The target was a bacterial DUF1844 domain-containing protein: MPEQTMFTEFLMGIASSAFIYLGLVEHPATGKRQVDLMAAKESIDMLSMLRDKTRGNLTSGEERFFEEILSDLRMQFVSMRKQ

The starting binder was a nanobody (VHH): EVQLVESGGGLVQPGGSLRLSCAASGFPLRYLIMSWVRQAPGKGLEWIGEIGPEGNINYNPSLKSLVTISRDNSKNTLYLQMNSLRAEDTATYYCTALLHVHLGGNTYMEYWGQGTTVTVSS

Here is the predicted structure of the unmutated complex.
């Protein structure tokens, strides 16, 4: 089994929780979509904290990935709040 | 409702080339670990290679010279280019995706397409 970088997999673990609680991905335990904006916000806030603490220590691929996923999550969060 | 649909399979002569596509829907594939896997008739699964969220590609060393994996994020599509095909490359080719989920522990959500059949025959 080839390995992706451990850091990218760690970030995706947190980001996927946000995607799940934003309703984009079915919850793995129930197989159903569910929205929990407080849980989504917690995951996004954790990613934001990690972005701040890792600034200057990422490869360019990691930085682009991090920037794009945070931007997508923040946009989805705002969209869900308006509903 | 992540869904993967492979296409592009068919009959090809030995020495020929073929490009397979895997159309993803329901989630941006750029955030997934996307893989190609094949199963020859009566054989087990054989991993061909993968592309990760950062764009890093890893290949099965025994197939590296024969295949190229790529993706087009704007079309949400994964590709497998195969060259110099041999009879032993006859198989059903599957597109797979892994989403790492950290909900109460490390888990992966795994998605599979239905497969597309490639037959290499003279």
């Amino acid at each position: 089994m080839p390995e992706q970088t451990m850091f990218t997999e760690f970030l995706m673990g947190i980001a996927s929780s946000a995607f799940i609680y934003l309703g984009l991905v079915e919850h793995p335990a129930t197989g159903k979509r569910q929205v929990d904006l407080m849980a989504a916000k917690e995951s996004i806030d954790m990613l934001s904290m990690l972005r701040d603490k890792t600034r200057g220590n990422l490869t360019s691929g990691e930085e682009r990935f991090f920037e794009e996923i945070l931007s997508d999550l923040r946009m989805q969060f705002v969209s869900m709040r308006k509903q | 409702e992540v869904q993967l649909v492979e296409s592009g399979g068919g009959l090809v002569q030995p020495g020929g080339s073929l490009r397979l596509s895997c159309a993803a829907s329901g989630f941006p594939l750029r955030y997934l670990i996307m893989s190609w896997v094949r199963q020859a008739p009566g054989k087990g699964l054989e991993w061909i290679g993968e592309i990760g969220p950062e764009g890093n590609i890893n290949y099965n060393p025994s197939l590296k010279s024969l295949v190229t994996i790529s993706r087009d994020n704007s079309k949400n599509t994964l590709y497998l280019q195969m060259n110099s095909l041999r009879a032993e490359d006859t198989a059903t080719y599957y597109c797979t995706a892994l989403l790492h989920v950290h909900l109460g522990g490390n888990t992966y959500m795994e998605y599979w397409g239905q497969g597309t059949t490639v037959t290499v025959s003279s």

The site was mostly helical, with a nonpolar patch (target M12, F19, F65, I69), several acidic residues (E9, E62, E68, D72) and a loop from L24 to A29. All structures and binding effects described here were computed, not measured. Numbering is sequential along each chain rather than by an antibody scheme, and edited residues are always the binder's. Each trial modified the best variant so far, called the working design.

Trial 1 made Y31Q in CDR1. The tyrosine lay against target M12, F19, F65, I69 and D72, and hydrogen-bonded to D72 and the E68 backbone. Predicted binding was reduced. The variant could not be placed reliably, but glutamine probably could not replace the ring's broad nonpolar surface.

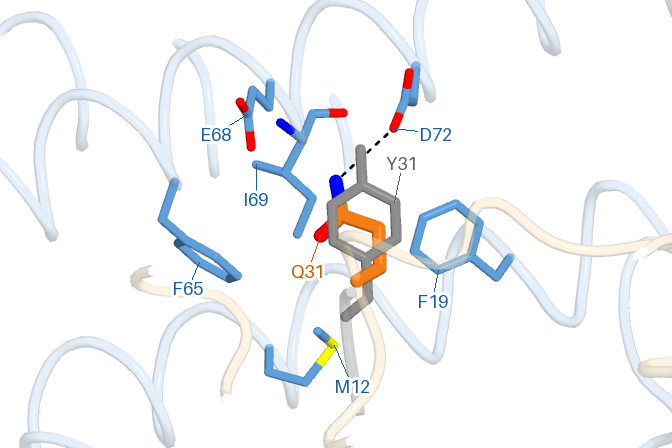
Y31Q, with the old side chain gray, the new one orange, and target M12, F19, F65, E68, I69 and D72 blue. Only one of the repeated predictions is pictured each time, with dashes for its possible hydrogen bonds; the description keeps to bonds found in a majority of the models.

Trial 2 made E54L in CDR2, where the glutamate hydrogen-bonded to target T5 and T8 and sat near E62. The predicted effect was positive, and the edit entered the working design. Leucine rested against target T8, E62 and F65, probably replacing charge repulsion with useful nonpolar contact.

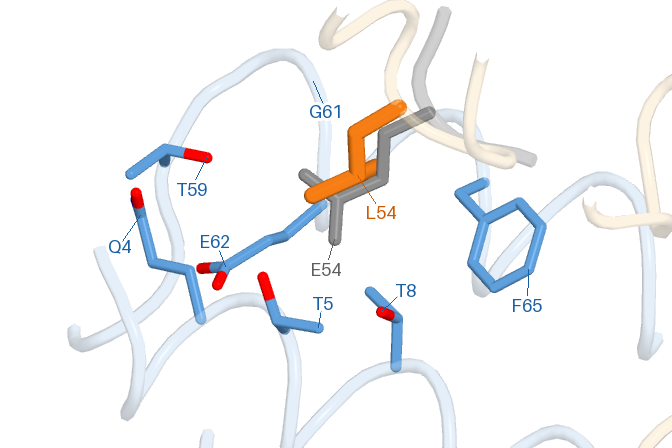
E54L beside target T5, T8, E62 and F65.

Trial 3 changed the neighbouring proline, which touched target F65, with P53L. This gave a predicted gain and was carried forward. Leucine retained that contact and also reached target T8, E9 and M12, suggesting that it filled space along the helix that proline had left open.

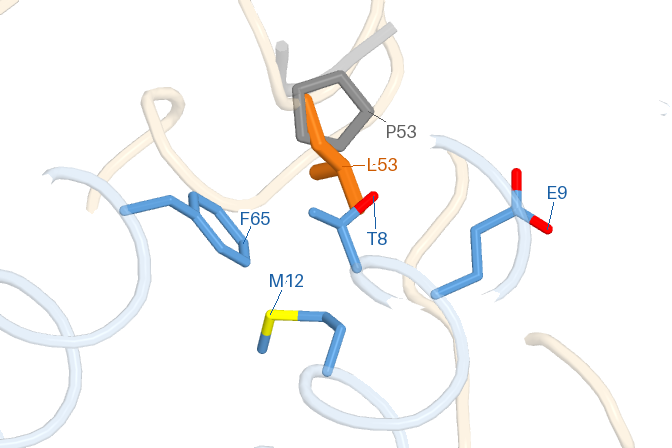
P53L among target T8, E9, M12 and F65.

Trial 4, F27W+Y31N, altered two CDR1 rings: F27, against target F19 and V25, and Y31, on the nonpolar patch. The predicted loss was large, and both edits were discarded. No dependable arrangement of the complex emerged. Losing the tyrosine was a plausible cause, given trial 1, although the tryptophan's share was unknown.

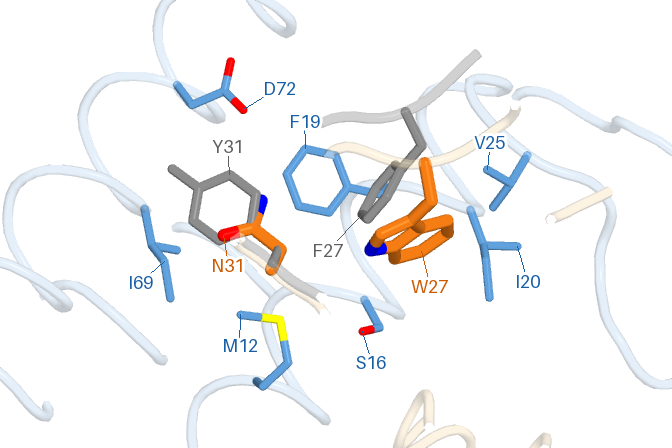
F27W+Y31N with target M12, F19, V25, I69 and D72.

Trial 5 made Y111R in CDR3, at a tyrosine that only grazed target V25. The edit was expected to hurt and was dropped. Arginine formed a salt bridge with target E26, so the contacts did not explain the loss. Exposed ion pairs often contribute little, because water already solvates both partners well.

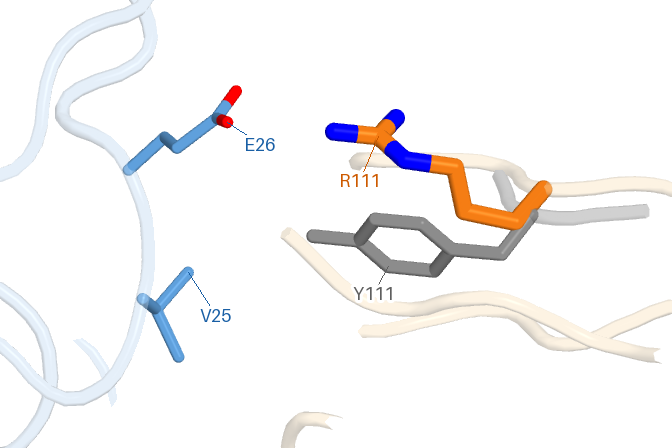
Y111R near target V25 and E26.

Trial 6, Y31T, replaced the ring that covered the target's nonpolar patch and bonded to E68 and D72. Predicted binding was greatly reduced, and the tyrosine stayed. The variant's placement was uncertain. Like glutamine and asparagine, threonine can form hydrogen bonds, but it presumably lacked the size and flat surface to cover the patch.

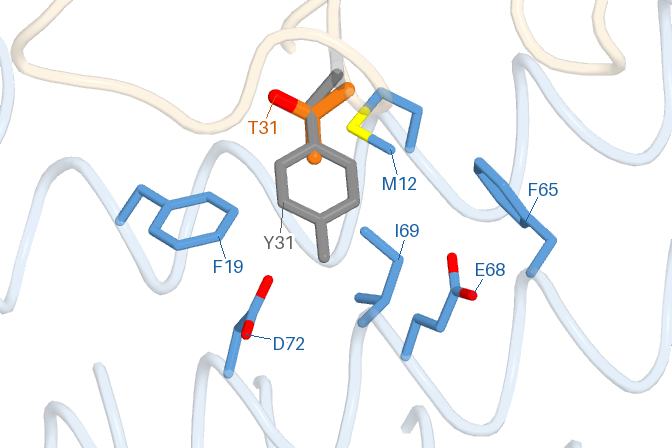
Y31T facing target M12, F19, F65, E68, I69 and D72.

Trial 7 combined H100P+Y111F in CDR3. H100 contacted target E9 and M12, with a backbone hydrogen bond to S16, while Y111 brushed target V25. Predicted binding was improved, and both edits joined the working design. Proline preserved the histidine's contacts, F111 made no lasting ones, and binder Y108 gained packing and a hydrogen bond with target E9. Proline may have stiffened the loop in a suitable shape, but neither edit was tested alone.

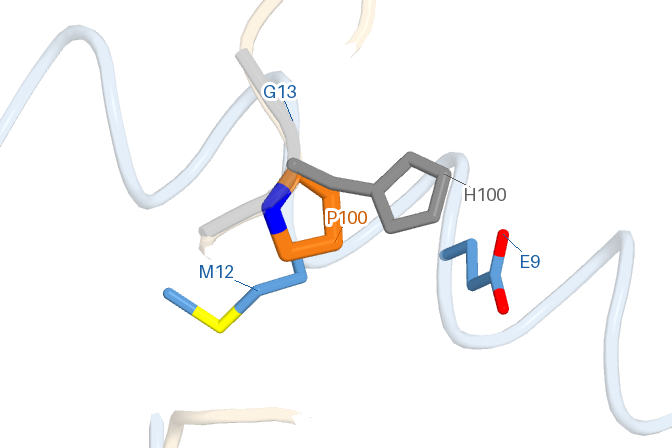
H100P against target E9, M12 and G13.

Trial 8, N56Q, lengthened a CDR2 amide that scarcely reached target T5. Predicted binding was essentially unchanged, so asparagine remained. Glutamine made the same marginal contact, consistent with a position at the rim of the interface.

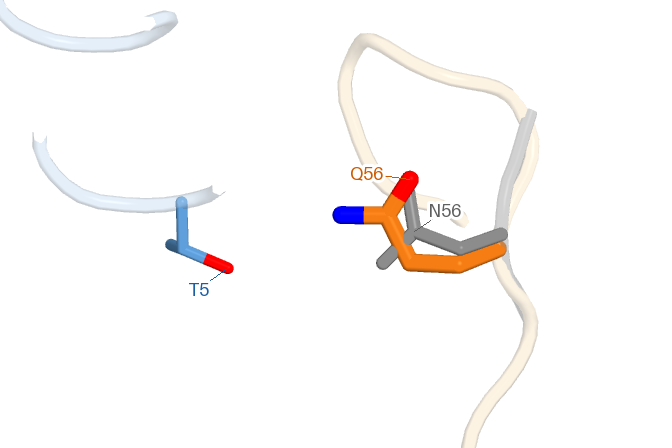
N56Q near target T5.

Trial 9 made G26T at a CDR1 glycine lying just within reach of target L24. The predicted effect was neutral, and the edit was not kept. Threonine also only skimmed that leucine, probably burying too little surface to matter.

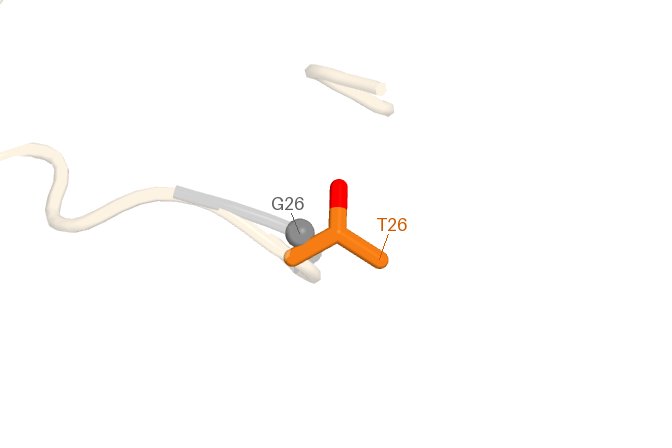
G26T, with no target residue close enough to be drawn.

Trial 10, L53K, put a charge where leucine nestled among target T8, E9, M12 and F65. The predicted effect was strongly negative, and leucine was retained. Lysine touched the same residues, so the likely cost was chemical: a charged group shielded from water beside methionine and phenylalanine, which the nearby glutamate apparently did not offset.

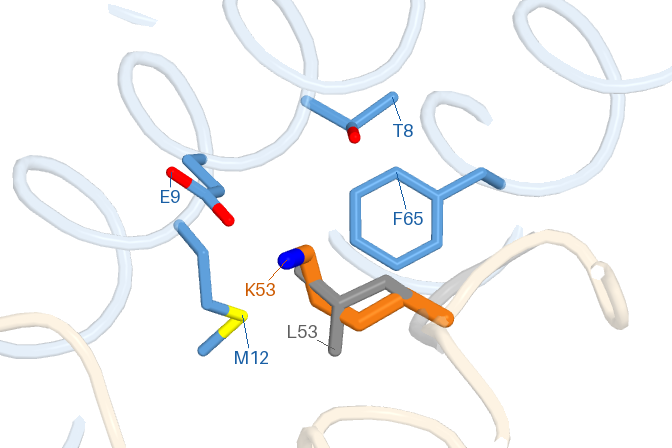
L53K among target T8, E9, M12 and F65.

Trial 11 made L54E+H102Y. L54 touched target T8 and F65, while H102 in CDR3 lay on target F10, G13 and I14 and hydrogen-bonded to the F10 backbone. The pair brought a predicted loss and was set aside. Glutamate bonded to target T5 and T8 but left F65. Tyrosine gave up target F10 and I14, while its backbone bonded to G13 and S17. Trial 2 suggested that the glutamate was at least partly responsible.

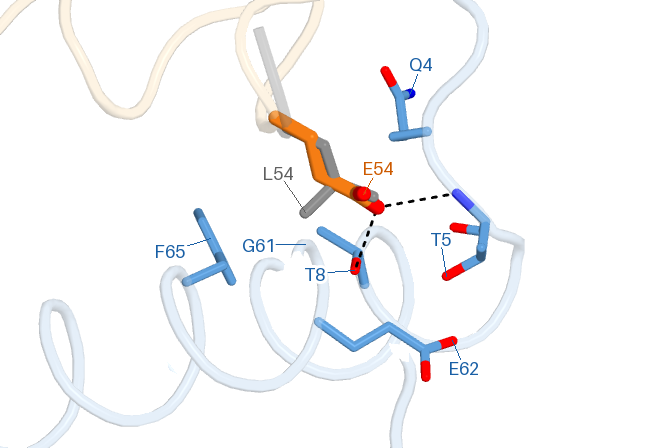
L54E with target Q4, T5, T8, G61, E62 and F65.

Trial 12 tested N106L+M109W in CDR3, where N106 brushed target P28 and M109 rested on target V25 and P28. Predicted binding stayed about level, and neither edit was adopted. Leucine only grazed target E9, whereas tryptophan spread over I20, E26, H27 and P28. Losses elsewhere, including the bond from binder Y31 to target E68, may have cancelled the added contact.

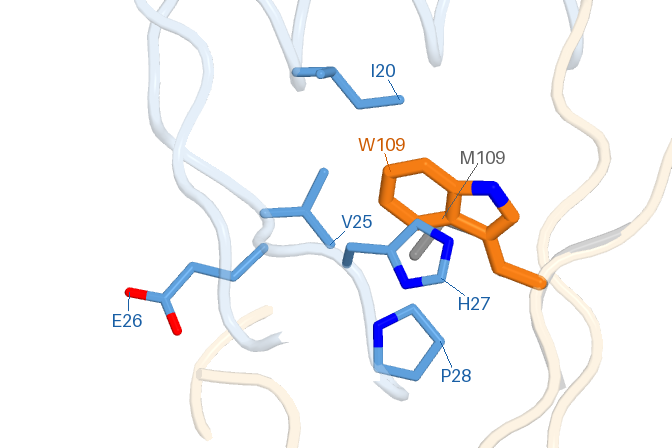
M109W beside target I20, V25, E26, H27 and P28.

Trial 13, P100L, replaced the proline lying against target E9 and M12. Predicted binding was reduced. Leucine kept target E9 and the backbone bond to S16, but both it and binder L99 lost target M12. A bulkier residue with a freer backbone may have unsettled the loop.

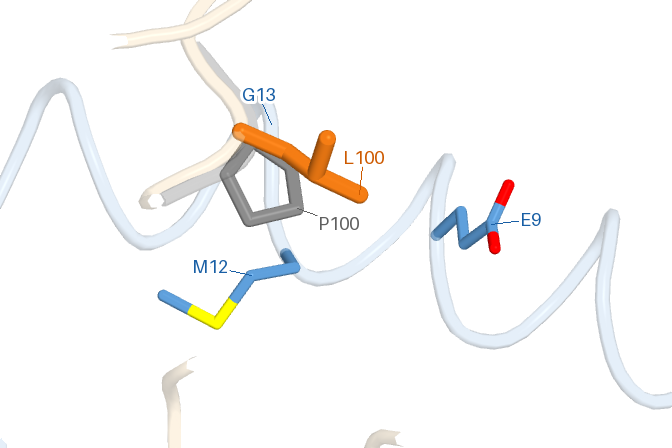
P100L with target E9, M12 and G13.

Trial 14 returned to the glycine beside target L24 with G26V. There was no clear predicted gain or loss, and glycine stayed. Valine engaged the target no more than threonine had, suggesting that small branched residues were tolerated here regardless of polarity.

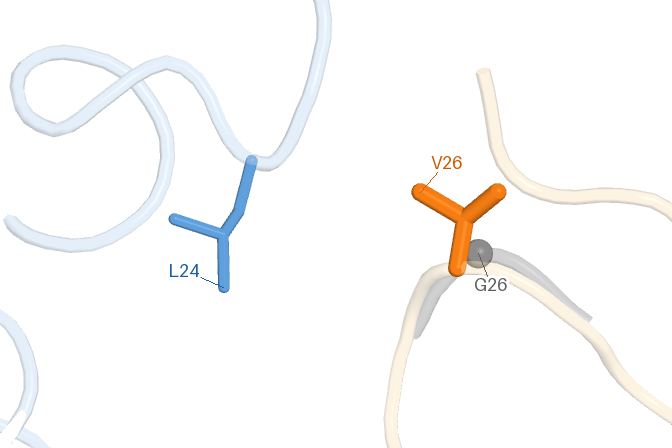
G26V near target L24.

Trial 15 paired H102N+G104V. The histidine sat on target F10, G13 and I14, and the glycine lightly touched A29. The predicted effect was negligible, leaving the working design as it was. Asparagine kept target G13 and hydrogen-bonded to S17, while valine skimmed P28 and A29. One polar contact may have substituted for another.

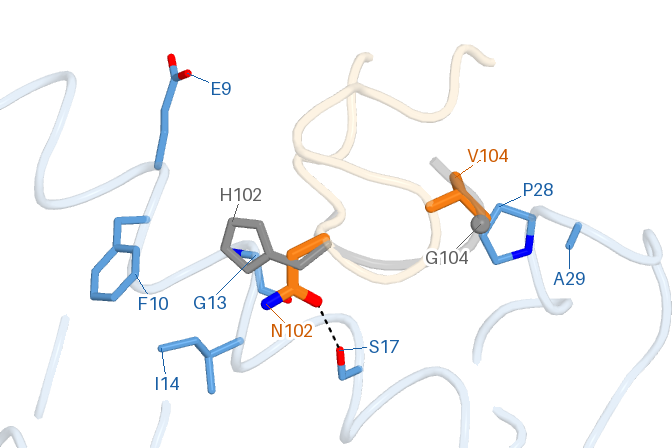
H102N+G104V with target F10, G13, I14, S17, P28 and A29.

Trial 16, P100W, placed a large aromatic ring where proline met target E9 and M12. The edit was expected to hurt, and proline remained. Tryptophan held the same contacts, but binder Y108 lost target E9, and binder H102 no longer packed against target F10. As with leucine, the cost seemed to fall on other parts of the loop.

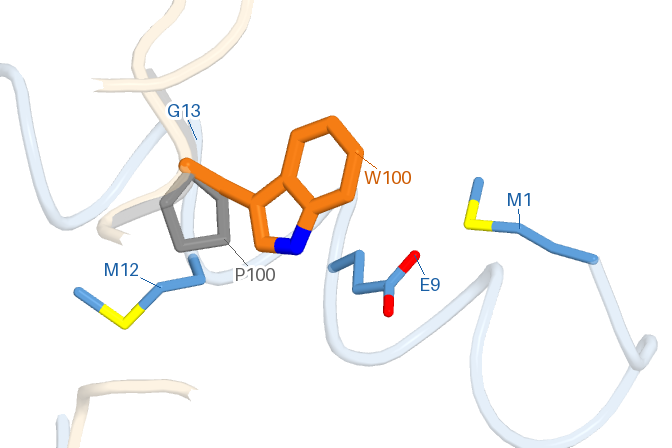
P100W with target M1, E9, M12 and G13.

Trial 17 made F27Y+R30K in CDR1. F27 contacted target F19 and V25, while R30 leaned on target F65 and formed a salt bridge with E68. Predicted binding was about the same, and the pair was not carried forward. Tyrosine kept the ring's contacts, and lysine left target F65 but paired with both E68 and D72. Preserving an aromatic ring and a positive charge apparently sufficed.

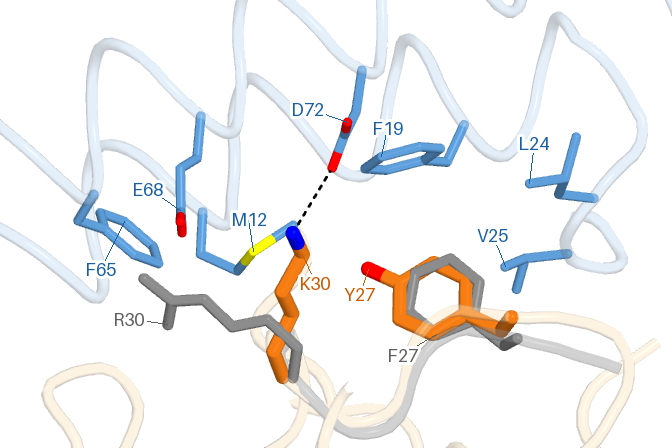
F27Y+R30K with target F19, V25, F65, E68 and D72.

Trial 18 made R30Q+L103K, replacing the arginine paired with target E68 and a CDR3 leucine set among target S17, I20, Y21, H27 and P28. The predicted effect was negative. Glutamine formed no salt bridge, and lysine lay against a different surface, target F10, I14 and M46. Either the lost charge pair or the vacated leucine site could have been responsible.

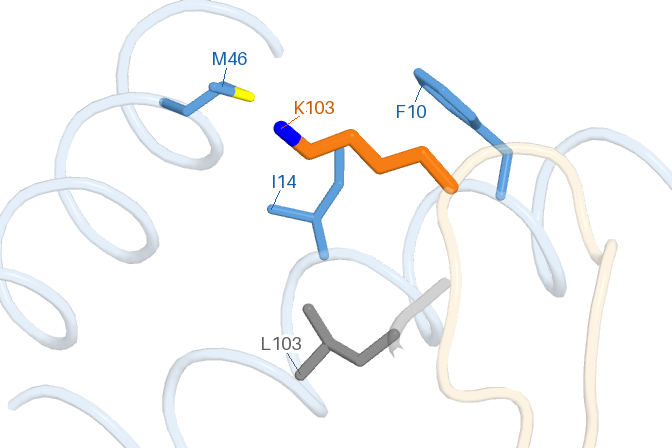
L103K with target F10, I14 and M46, the old binder superposed on the new pose.

The best design overall carried P53L+L54 from E54L, together with H100P+Y111F: EVQLVESGGGLVQPGGSLRLSCAASGFPLRYLIMSWVRQAPGKGLEWIGEIGLLGNINYNPSLKSLVTISRDNSKNTLYLQMNSLRAEDTATYYCTALLPVHLGGNTYMEFWGQGTTVTVSS

Its predicted binding was greatly improved over the start, with moderate confidence in the modelled interface.

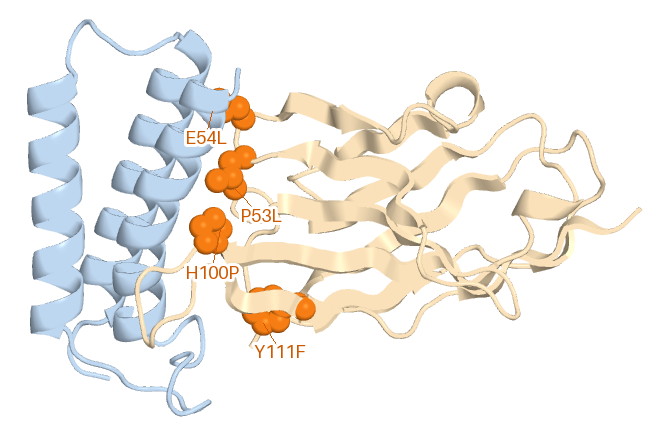
The whole final complex, with the target pale blue, the binder pale orange and the side chains that differ from the start as orange spheres.

For this target, the predictions favored a binder with tyrosine at 31, covering target M12, F19, F65 and I69 while hydrogen-bonding to E68 and D72. They favored leucines at binder 53 and 54, against target T8 and F65, and a compact, rigid proline at binder 100. The best-ranked variants also kept an aromatic ring at 27, a positive charge at 30 facing target E68, and leucine at 103 beside target I20 and Y21, although these positions were varied only in paired edits.

The predictions disfavored smaller polar residues at binder 31, lysine at 53, glutamate at 54, leucine or tryptophan at 100, and arginine at 111, while modest edits at rim positions 26 and 56 made little difference. Despite the site's acidic residues, predicted binding benefited more from covering its nonpolar surface than from adding positive charge.